Engineer: The target is a putative pterin-4-alpha-carbinolamine dehydratase from a Marinimicrobia bacterium, and the site is a largely helical surface with some loops.

The target sequence is: MSCLSENEIQDRLLELNGWNFNENAVRKTFTFETYMESIGFINRLAEIAEEANHHPDMVVGWCRIDVAFTSHDQGGVTLACIQMAKAAESVL

The starting nanobody, numbered sequentially along its chain, is: EVQLVESGGGVVQPGGSLRLSCAASGFTISSYFMYWYRQAAGIERELIASIWPTGFTLYVDSVKGRFTISRDNSENTMYLQMNSLRAEDTGLYYCASARSGGDISVDSIDYWGQGTLVTVSS

In silico complex, binder last:
């Protein structure tokens, strides 16, 4: 199985809160009340990403983490990207 | 020789419960990504639950809150506890394993069981 169509991606994202598809990735911005809470999230996400060998691109701001999943190997969003978005939600 | 053997399937009424087992041999289940897939008639196999080497679990929304994946490392066995069963849960249930968890497509699975049939009907 390779990259999902945009329709397939949008259907899968209906089950997720706040994720959108743009710039060839599924993306969500997470915000936190404290900076250290946001860093804790980064660390938990990094652990599951390393275990799955599927890593997000992240932009780290002040209490704000922009997360993006795409498959660089496949050149688009795959089912694994959707599963990783679900995994990110579970470690909040 | 690697083998995955599912058991526990059967016929159950809507709202009922079943517990599926997947006995593994030839590898240590705690070192692998372990999965339950489901295949309804005329549909591709779909991933419904996973348990990762660390014990991290993940579910699709249609079963979340009703199904629980677990494992017993001393018995080298994975389980799926299915509660509040619905007619749409009817299908063949497969256990599956992979050394890496990056790609969960059916073609990327290292080992498959033979499947156990679950029928939810009155």
């Amino acid at each position: 199985m390779s990259c999902l169509s945009e329709n397939e991606i949008q259907d899968r994202l209906l089950e997720l809160n706040g994720w959108n598809f743009n710039e060839n990735a599924v993306r969500k911005t997470f915000t936190f009340e404290t900076y250290m809470e946001s860093i804790g999230f980064i660390n938990r996400l990094a652990e599951i990403a390393e275990e799955a060998n599927h890593h997000p691109d992240m932009v780290v701001g002040w209490c704000r983490i922009d997360v993006a999943f795409t498959s660089h190997d496949q050149g688009g969003v795959t089912l694994a990207c959707i599963q990783m978005a679900k995994a990110a939600e579970s470690v909040l | 020789e690697v083998q995955l053997v599912e058991s526990g399937g059967g016929v159950v009424q809507p709202g009922g419960s079943l517990r599926l087992s997947c006995a593994a041999s030839g590898f240590t289940i705690s070192s692998y990504f372990m999965y339950w897939y489901r295949q309804a008639a005329g549909i591709e196999r779909e991933l419904i639950a996973s348990i990762w080497p660390t014990g991290f679990t993940l579910y699709v929304d249609s079963v979340k809150g009703r199904f629980t994946i677990s494992r017993d490392n001393s018995e080298n066995t994975m389980y799926l506890q299915m509660n509040s069963l619905r007619a749409e849960d009817t299908g063949l249930y497969y256990c599956a394993s992979a050394r890496s968890g990056g790609d969960i497509s059916v073609d990327s699975i290292d080992y498959w069981g033979q499947g156990t049939l679950v029928t939810v009907s009155s």

How are changes judged?

Analyst: Structures and outcomes both come from a model's prediction of the interface, with nothing measured in a lab. Each mutant is built on and compared with the reference, the best design so far.

Engineer: What does p.Ser100Asn do in CDR3?

Analyst: The starting nanobody has no reliable placement on the target, so its Ser100 has no assignable partner. The mutant ranks about level and is not kept. Its placement is also uncertain.

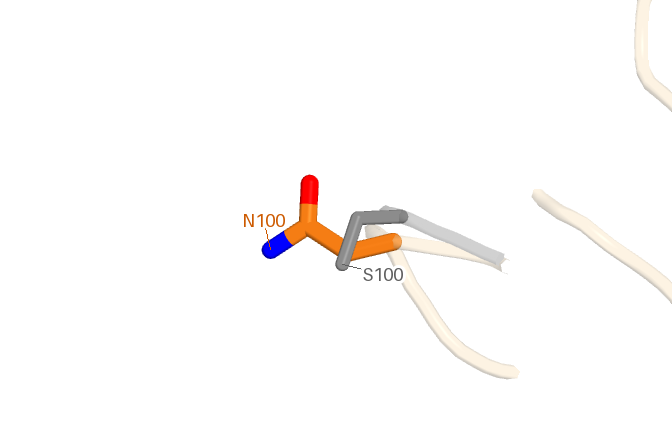
The p.Ser100Asn change, with no target residue near enough to draw; close-ups show old side chains gray, new ones orange and target residues blue. Dashes in these pictures mark polar contacts in a single prediction; only those that persist from model to model count as bonds in the text.

Engineer: And p.Phe56Tyr in CDR2, with p.Gly102Asp and p.Ile104Pro in CDR3?

Analyst: The old residues' contacts are unknown. The combination comes out behind in the prediction, still without a dependable pose, and no single change can be blamed.

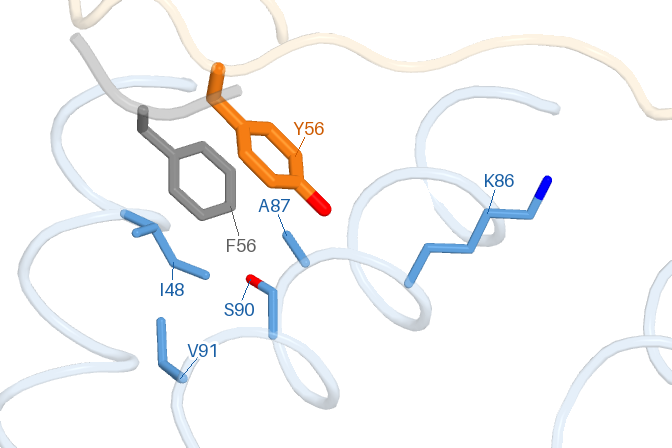
The p.Phe56Tyr change beside target Ile48, Lys86, Ala87, Ser90 and Val91.

Engineer: What about p.Ser105Arg in CDR3?

Analyst: A long, positive side chain replaces a small one with no established partner. It ranks lower, and there are no trustworthy contacts to explain why.

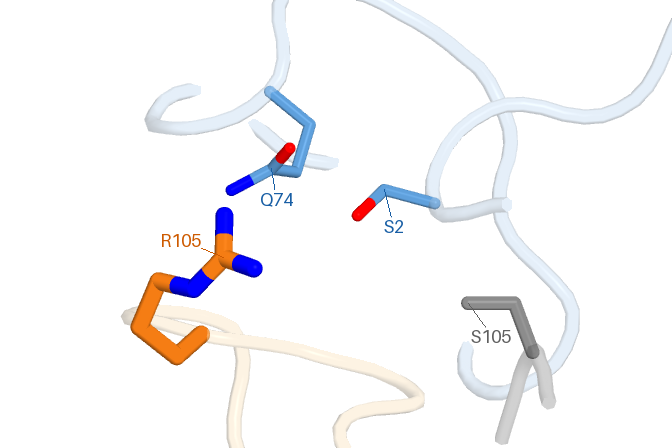
The p.Ser105Arg change near target Ser2 and Gln74, with the old binder overlaid on the new pose.

Engineer: How about p.Leu58Arg in CDR2, with p.Gly102Lys and p.Ile104Leu in CDR3?

Analyst: These add positive charge and reshape a hydrophobic residue, all at positions without defined contacts. The mutant underperforms in silico. Its placement is unresolved, as is the cause.

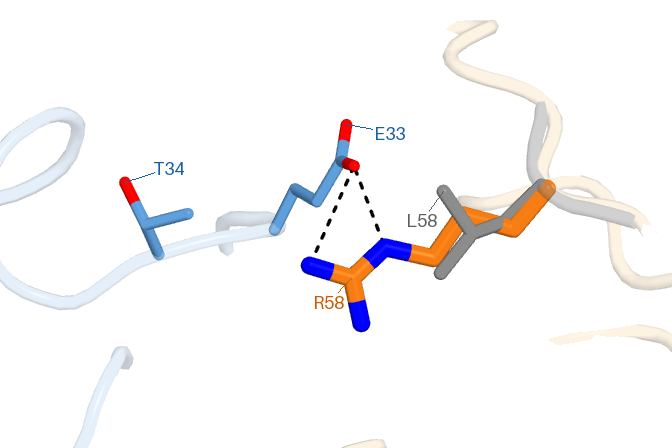
The p.Leu58Arg change near target Glu33 and Thr34, with the old binder overlaid on the new pose.

Engineer: What happens with p.Thr54Tyr in CDR2?

Analyst: Threonine, whose partners are uncertain, gives way to a bulky aromatic ring. This is computed to be unfavorable, and no credible interface emerges.

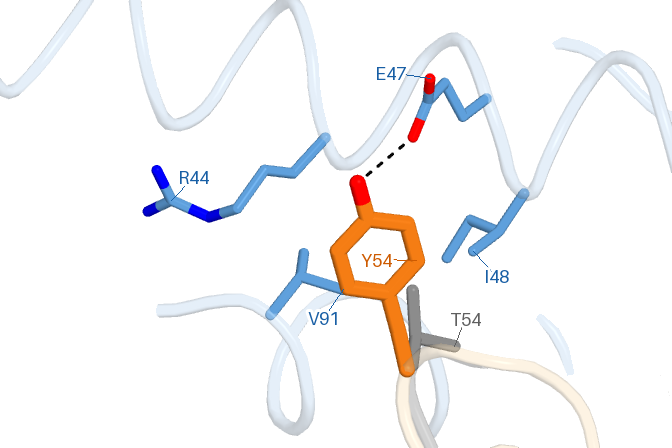
The p.Thr54Tyr change near target Arg44, Glu47, Ile48 and Val91, with the old binder superimposed.

Engineer: And p.Thr54Ser?

Analyst: The same threonine loses a methyl group and keeps its hydroxyl. The mutant ranks higher and becomes the reference. The nanobody now has a credible pose, with its Ser54 hydrogen-bonding to target Glu51 through both backbone and side chain. A small, unbranched residue probably lets the loop approach that carboxylate more easily than threonine or tyrosine does.

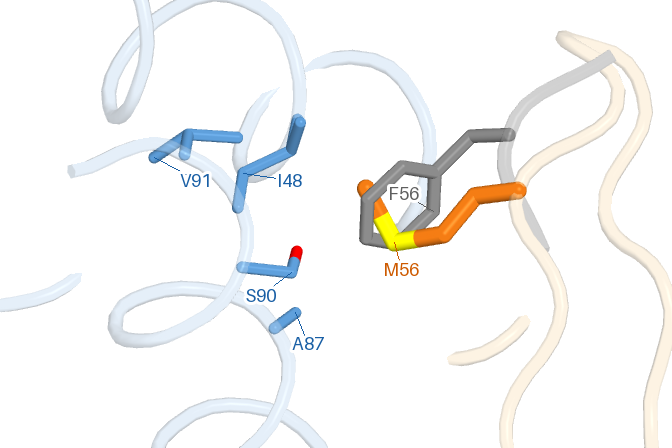
The p.Thr54Ser change beside target Glu51.

Engineer: The order needs correcting here. Before that serine change comes p.Phe56Met in CDR2, made on the starting nanobody. How does it compare with the start?

Analyst: It swaps a ring with no assignable contacts for a flexible chain. It ranks lower and is dropped, with no reliable pose to suggest why. So p.Thr54Ser, which follows it, is the only change carried forward at this point.

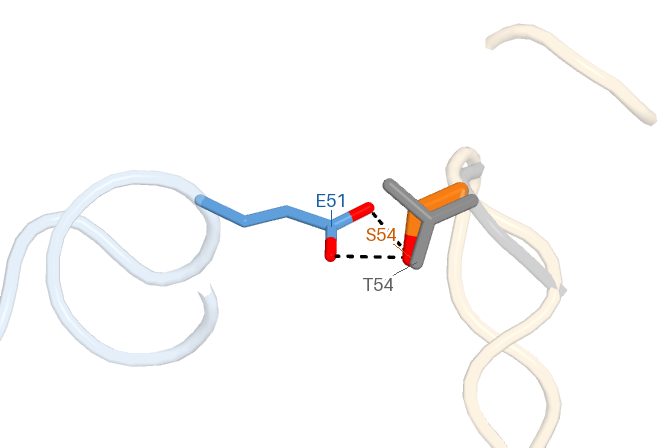
The old and new side chains of p.Thr54Ser, with target Glu51.

Engineer: On that reference, what does p.Gly102Asp do alone?

Analyst: Gly102 in CDR3 only grazes target Ala52, Ala80 and Gln83. The change is predicted to boost binding and is kept. The aspartate hydrogen-bonds to target His54 and rests against it. Binder Ser50 also gains a hydrogen bond to target Gln83, and binder Ile104 meets target Ala80. The carboxylate likely gives the histidine a polar partner that glycine cannot supply.

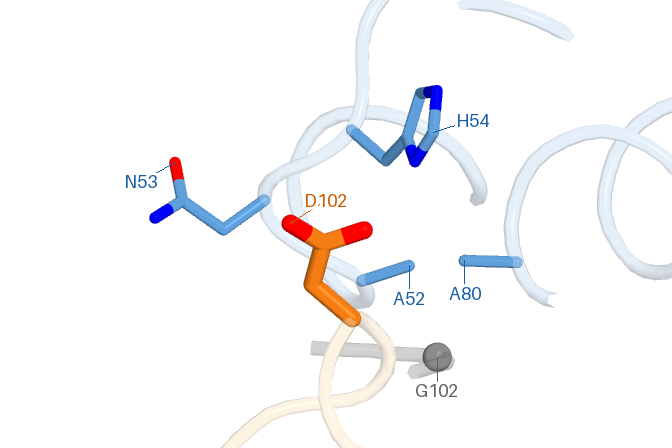
The p.Gly102Asp change among target Ala52, Asn53, His54 and Ala80, with the old binder superimposed.

Engineer: What about p.Ser100Asn in this background?

Analyst: Binder Ser100 now brushes target Ala52. The mutant comes out ahead in the prediction and becomes the reference. The asparagine has no persistent target contact, so contacts don't explain the gain. A change that is neutral in one background can matter in another.

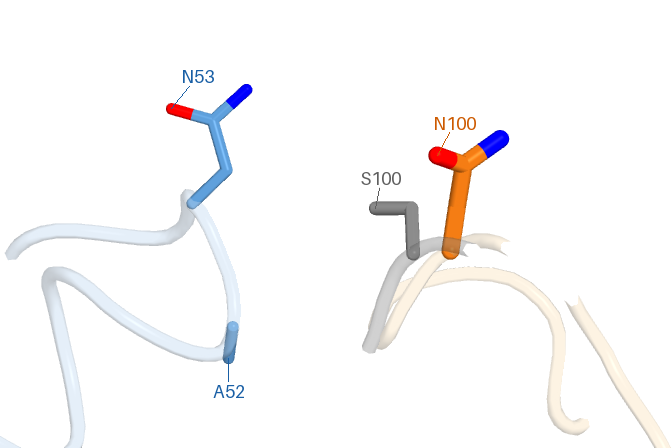
The p.Ser100Asn change near target Ala52 and Asn53.

Engineer: How do p.Trp52Phe, p.Ser54Arg and p.Phe56Tyr fare together in CDR2?

Analyst: Binder Trp52 lies against target Ile48, Glu51 and Ala52, binder Ser54 bonds to target Glu51, and binder Phe56 covers target Ile48, Ala87 and Ser90. The mutant ranks far lower and loses its reliable placement. Arginine may crowd the spot where serine fits, but the three effects cannot be separated.

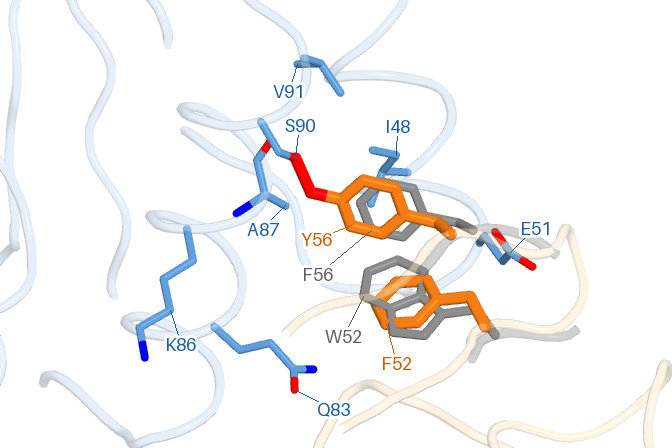
The p.Trp52Phe and p.Phe56Tyr changes amid target residues including Ile48, Glu51, Ala87 and Ser90.

Engineer: And p.Ile104Val in CDR3?

Analyst: The isoleucine sits against target Leu79, Ala80 and Gln83. Shortening it is computed to be unfavorable. Valine retains only target Leu79. Binder Asp102 gains a backbone-to-backbone hydrogen bond with target Ala52 but loses target His54, and binder Phe56 leaves target Ile48. The smaller side chain may let the nanobody settle differently.

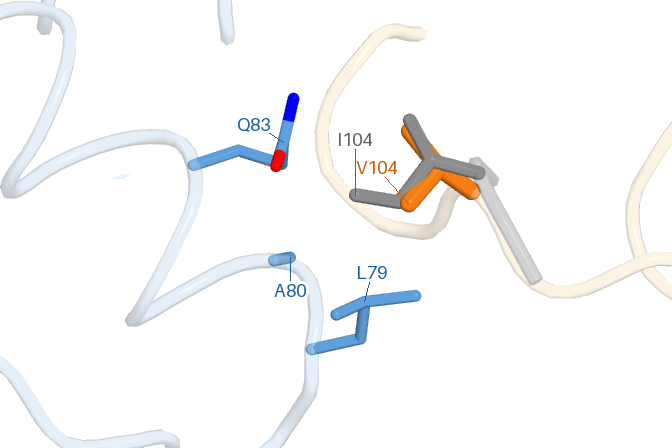
The p.Ile104Val change beside target Leu79, Ala80 and Gln83.

Engineer: What about p.Ile104Gln?

Analyst: A polar amide replaces the isoleucine on that same patch. The mutant underperforms badly in silico. Glutamine finds no lasting partner, and binder Asp102 loses target His54 and Ala80. This largely nonpolar patch seems to need a hydrophobic residue to hold CDR3 in place.

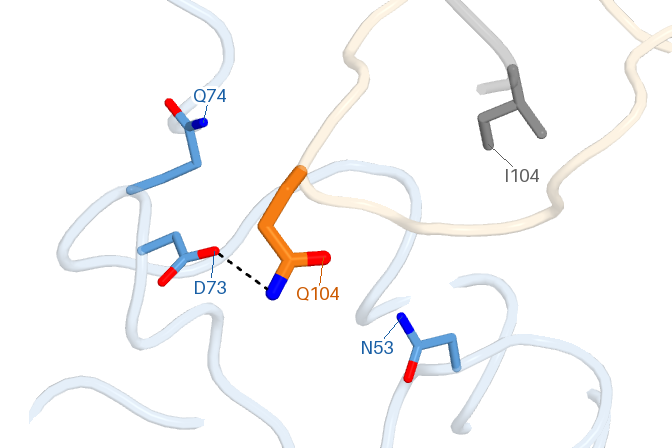
The p.Ile104Gln change near target Asn53, Asp73 and Gln74, with the old binder overlaid on the new pose.

Engineer: And p.Ile104His?

Analyst: Here a polar ring replaces the isoleucine over target Leu79, Ala80 and Gln83. This is predicted to diminish binding sharply. Histidine touches the latter two but misses the leucine. Framework Leu47 of the binder takes over from its Leu58 against target Gln83, and binder Asp102 again loses target His54. The flat ring is probably a poor substitute for an aliphatic chain.

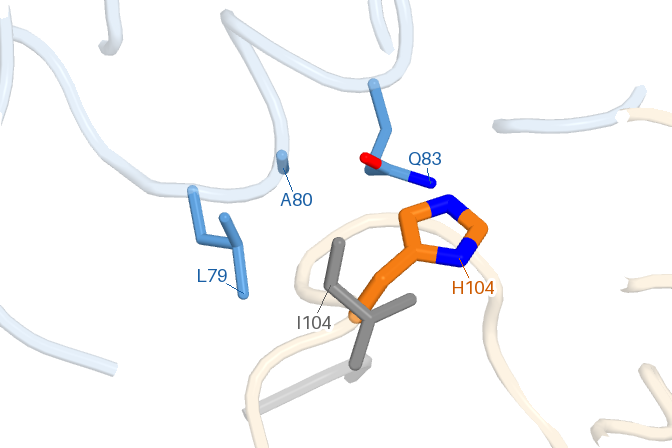
The p.Ile104His change beside target Leu79, Ala80 and Gln83.

Engineer: What does p.Ser50Gln do in CDR2?

Analyst: In the current reference, this serine only skims target Gln83. The mutant comes out behind in the prediction. The new side chain hydrogen-bonds to target Gln83, and binder Asp103 reaches target Met1. However, binder Phe33 leaves target Ala52, binder Leu58 leaves target Gln83, and binder Asp102 loses its bond to target His54. The extra length apparently gains a hydrogen bond at the expense of the surrounding fit.

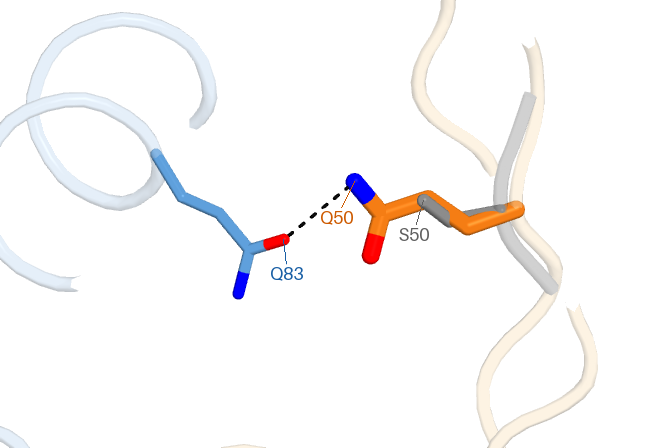
The p.Ser50Gln change beside target Gln83.

Engineer: How about p.Asp102Thr in CDR3?

Analyst: The aspartate bonds to target His54 and lies against both it and target Ala80. The mutant ranks lower. Threonine only brushes these and target Ala52, while binder Leu58 loses target Gln83 and Lys86, and binder Ile104 loses target Ala80. Like glycine, threonine seems unable to stand in for the carboxylate.

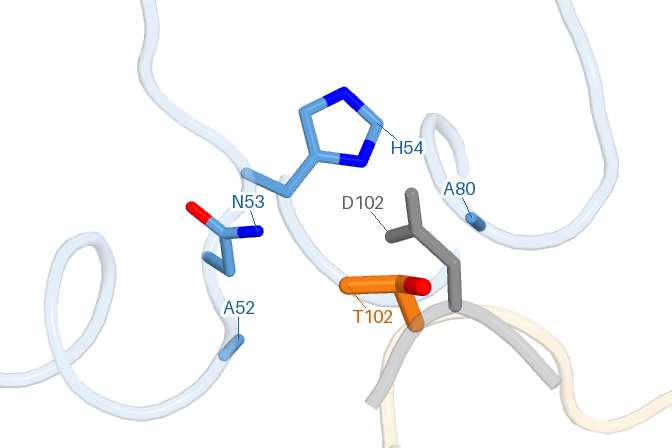
The p.Asp102Thr change among target Ala52, Asn53, His54 and Ala80.

Engineer: And p.Trp52Phe in CDR2, with p.Ile104Val and p.Ser108Glu in CDR3?

Analyst: The tryptophan contacts target Ile48, Glu51 and Ala52, the isoleucine contacts target Leu79, Ala80 and Gln83, and the serine has no steady partner. The mutant outperforms the reference in silico, and all three changes are kept.

Phenylalanine retains target Ile48 and Glu51, valine now keeps all of isoleucine's partners, and glutamate hydrogen-bonds to target Ser2. Binder Leu47 settles against target Leu79 and Gln83. Binder Asp102 leaves target Ala80 and gains a backbone-to-backbone bond with target Ala52. Since valine alone ranks lower, its companions probably compensate or alter its fit, but neither can be credited individually.

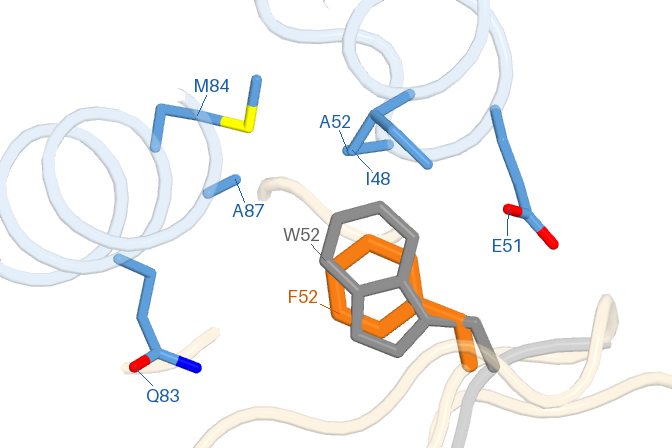
The p.Trp52Phe change among target Ile48, Glu51, Ala52, Gln83, Met84 and Ala87.

Engineer: Which design is best overall?

Analyst: That one, carrying p.Trp52Phe, p.Thr54Ser, p.Ser100Asn, p.Gly102Asp, p.Ile104Val and p.Ser108Glu. It ranks far above the start and has a confidently predicted interface.

Its sequence is: EVQLVESGGGVVQPGGSLRLSCAASGFTISSYFMYWYRQAAGIERELIASIFPSGFTLYVDSVKGRFTISRDNSENTMYLQMNSLRAEDTGLYYCASARNGDDVSVDEIDYWGQGTLVTVSS

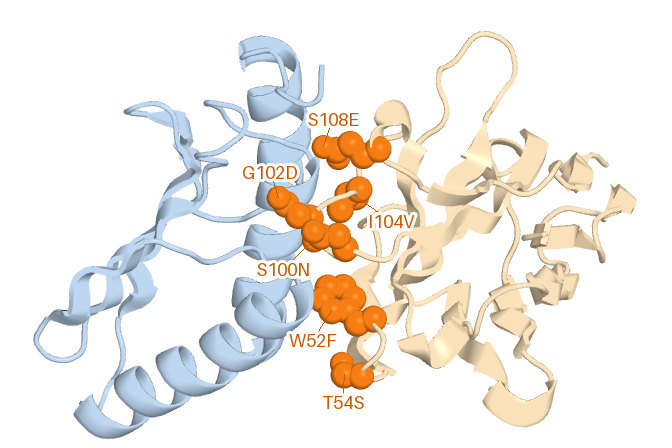
The whole complex, target pale blue and binder pale orange, with side chains that differ from the start as orange spheres.

Engineer: So what does this target want from a binder?

Analyst: In CDR2, the predictions favor a small serine at 54 for target Glu51, flanked by aromatic residues at 52 and 56 over target Ile48. Binder Ser50 bonds to target Gln83, while binder Phe33, Leu47 and Leu58 add packing along the helices.

In CDR3, they favor aspartate at 102 for target His54 and a branched hydrophobic residue at 104 for target Leu79, Ala80 and Gln83, either isoleucine or valine depending on the background. Binder Asp107 and Glu108 hydrogen-bond to the target's Met1 backbone and Ser2, respectively, and asparagine at 100 is favored for no evident reason.

The predictions argue against bulk at binder position 54, glutamine at 50, polar residues at 104, and giving up the aspartate at 102.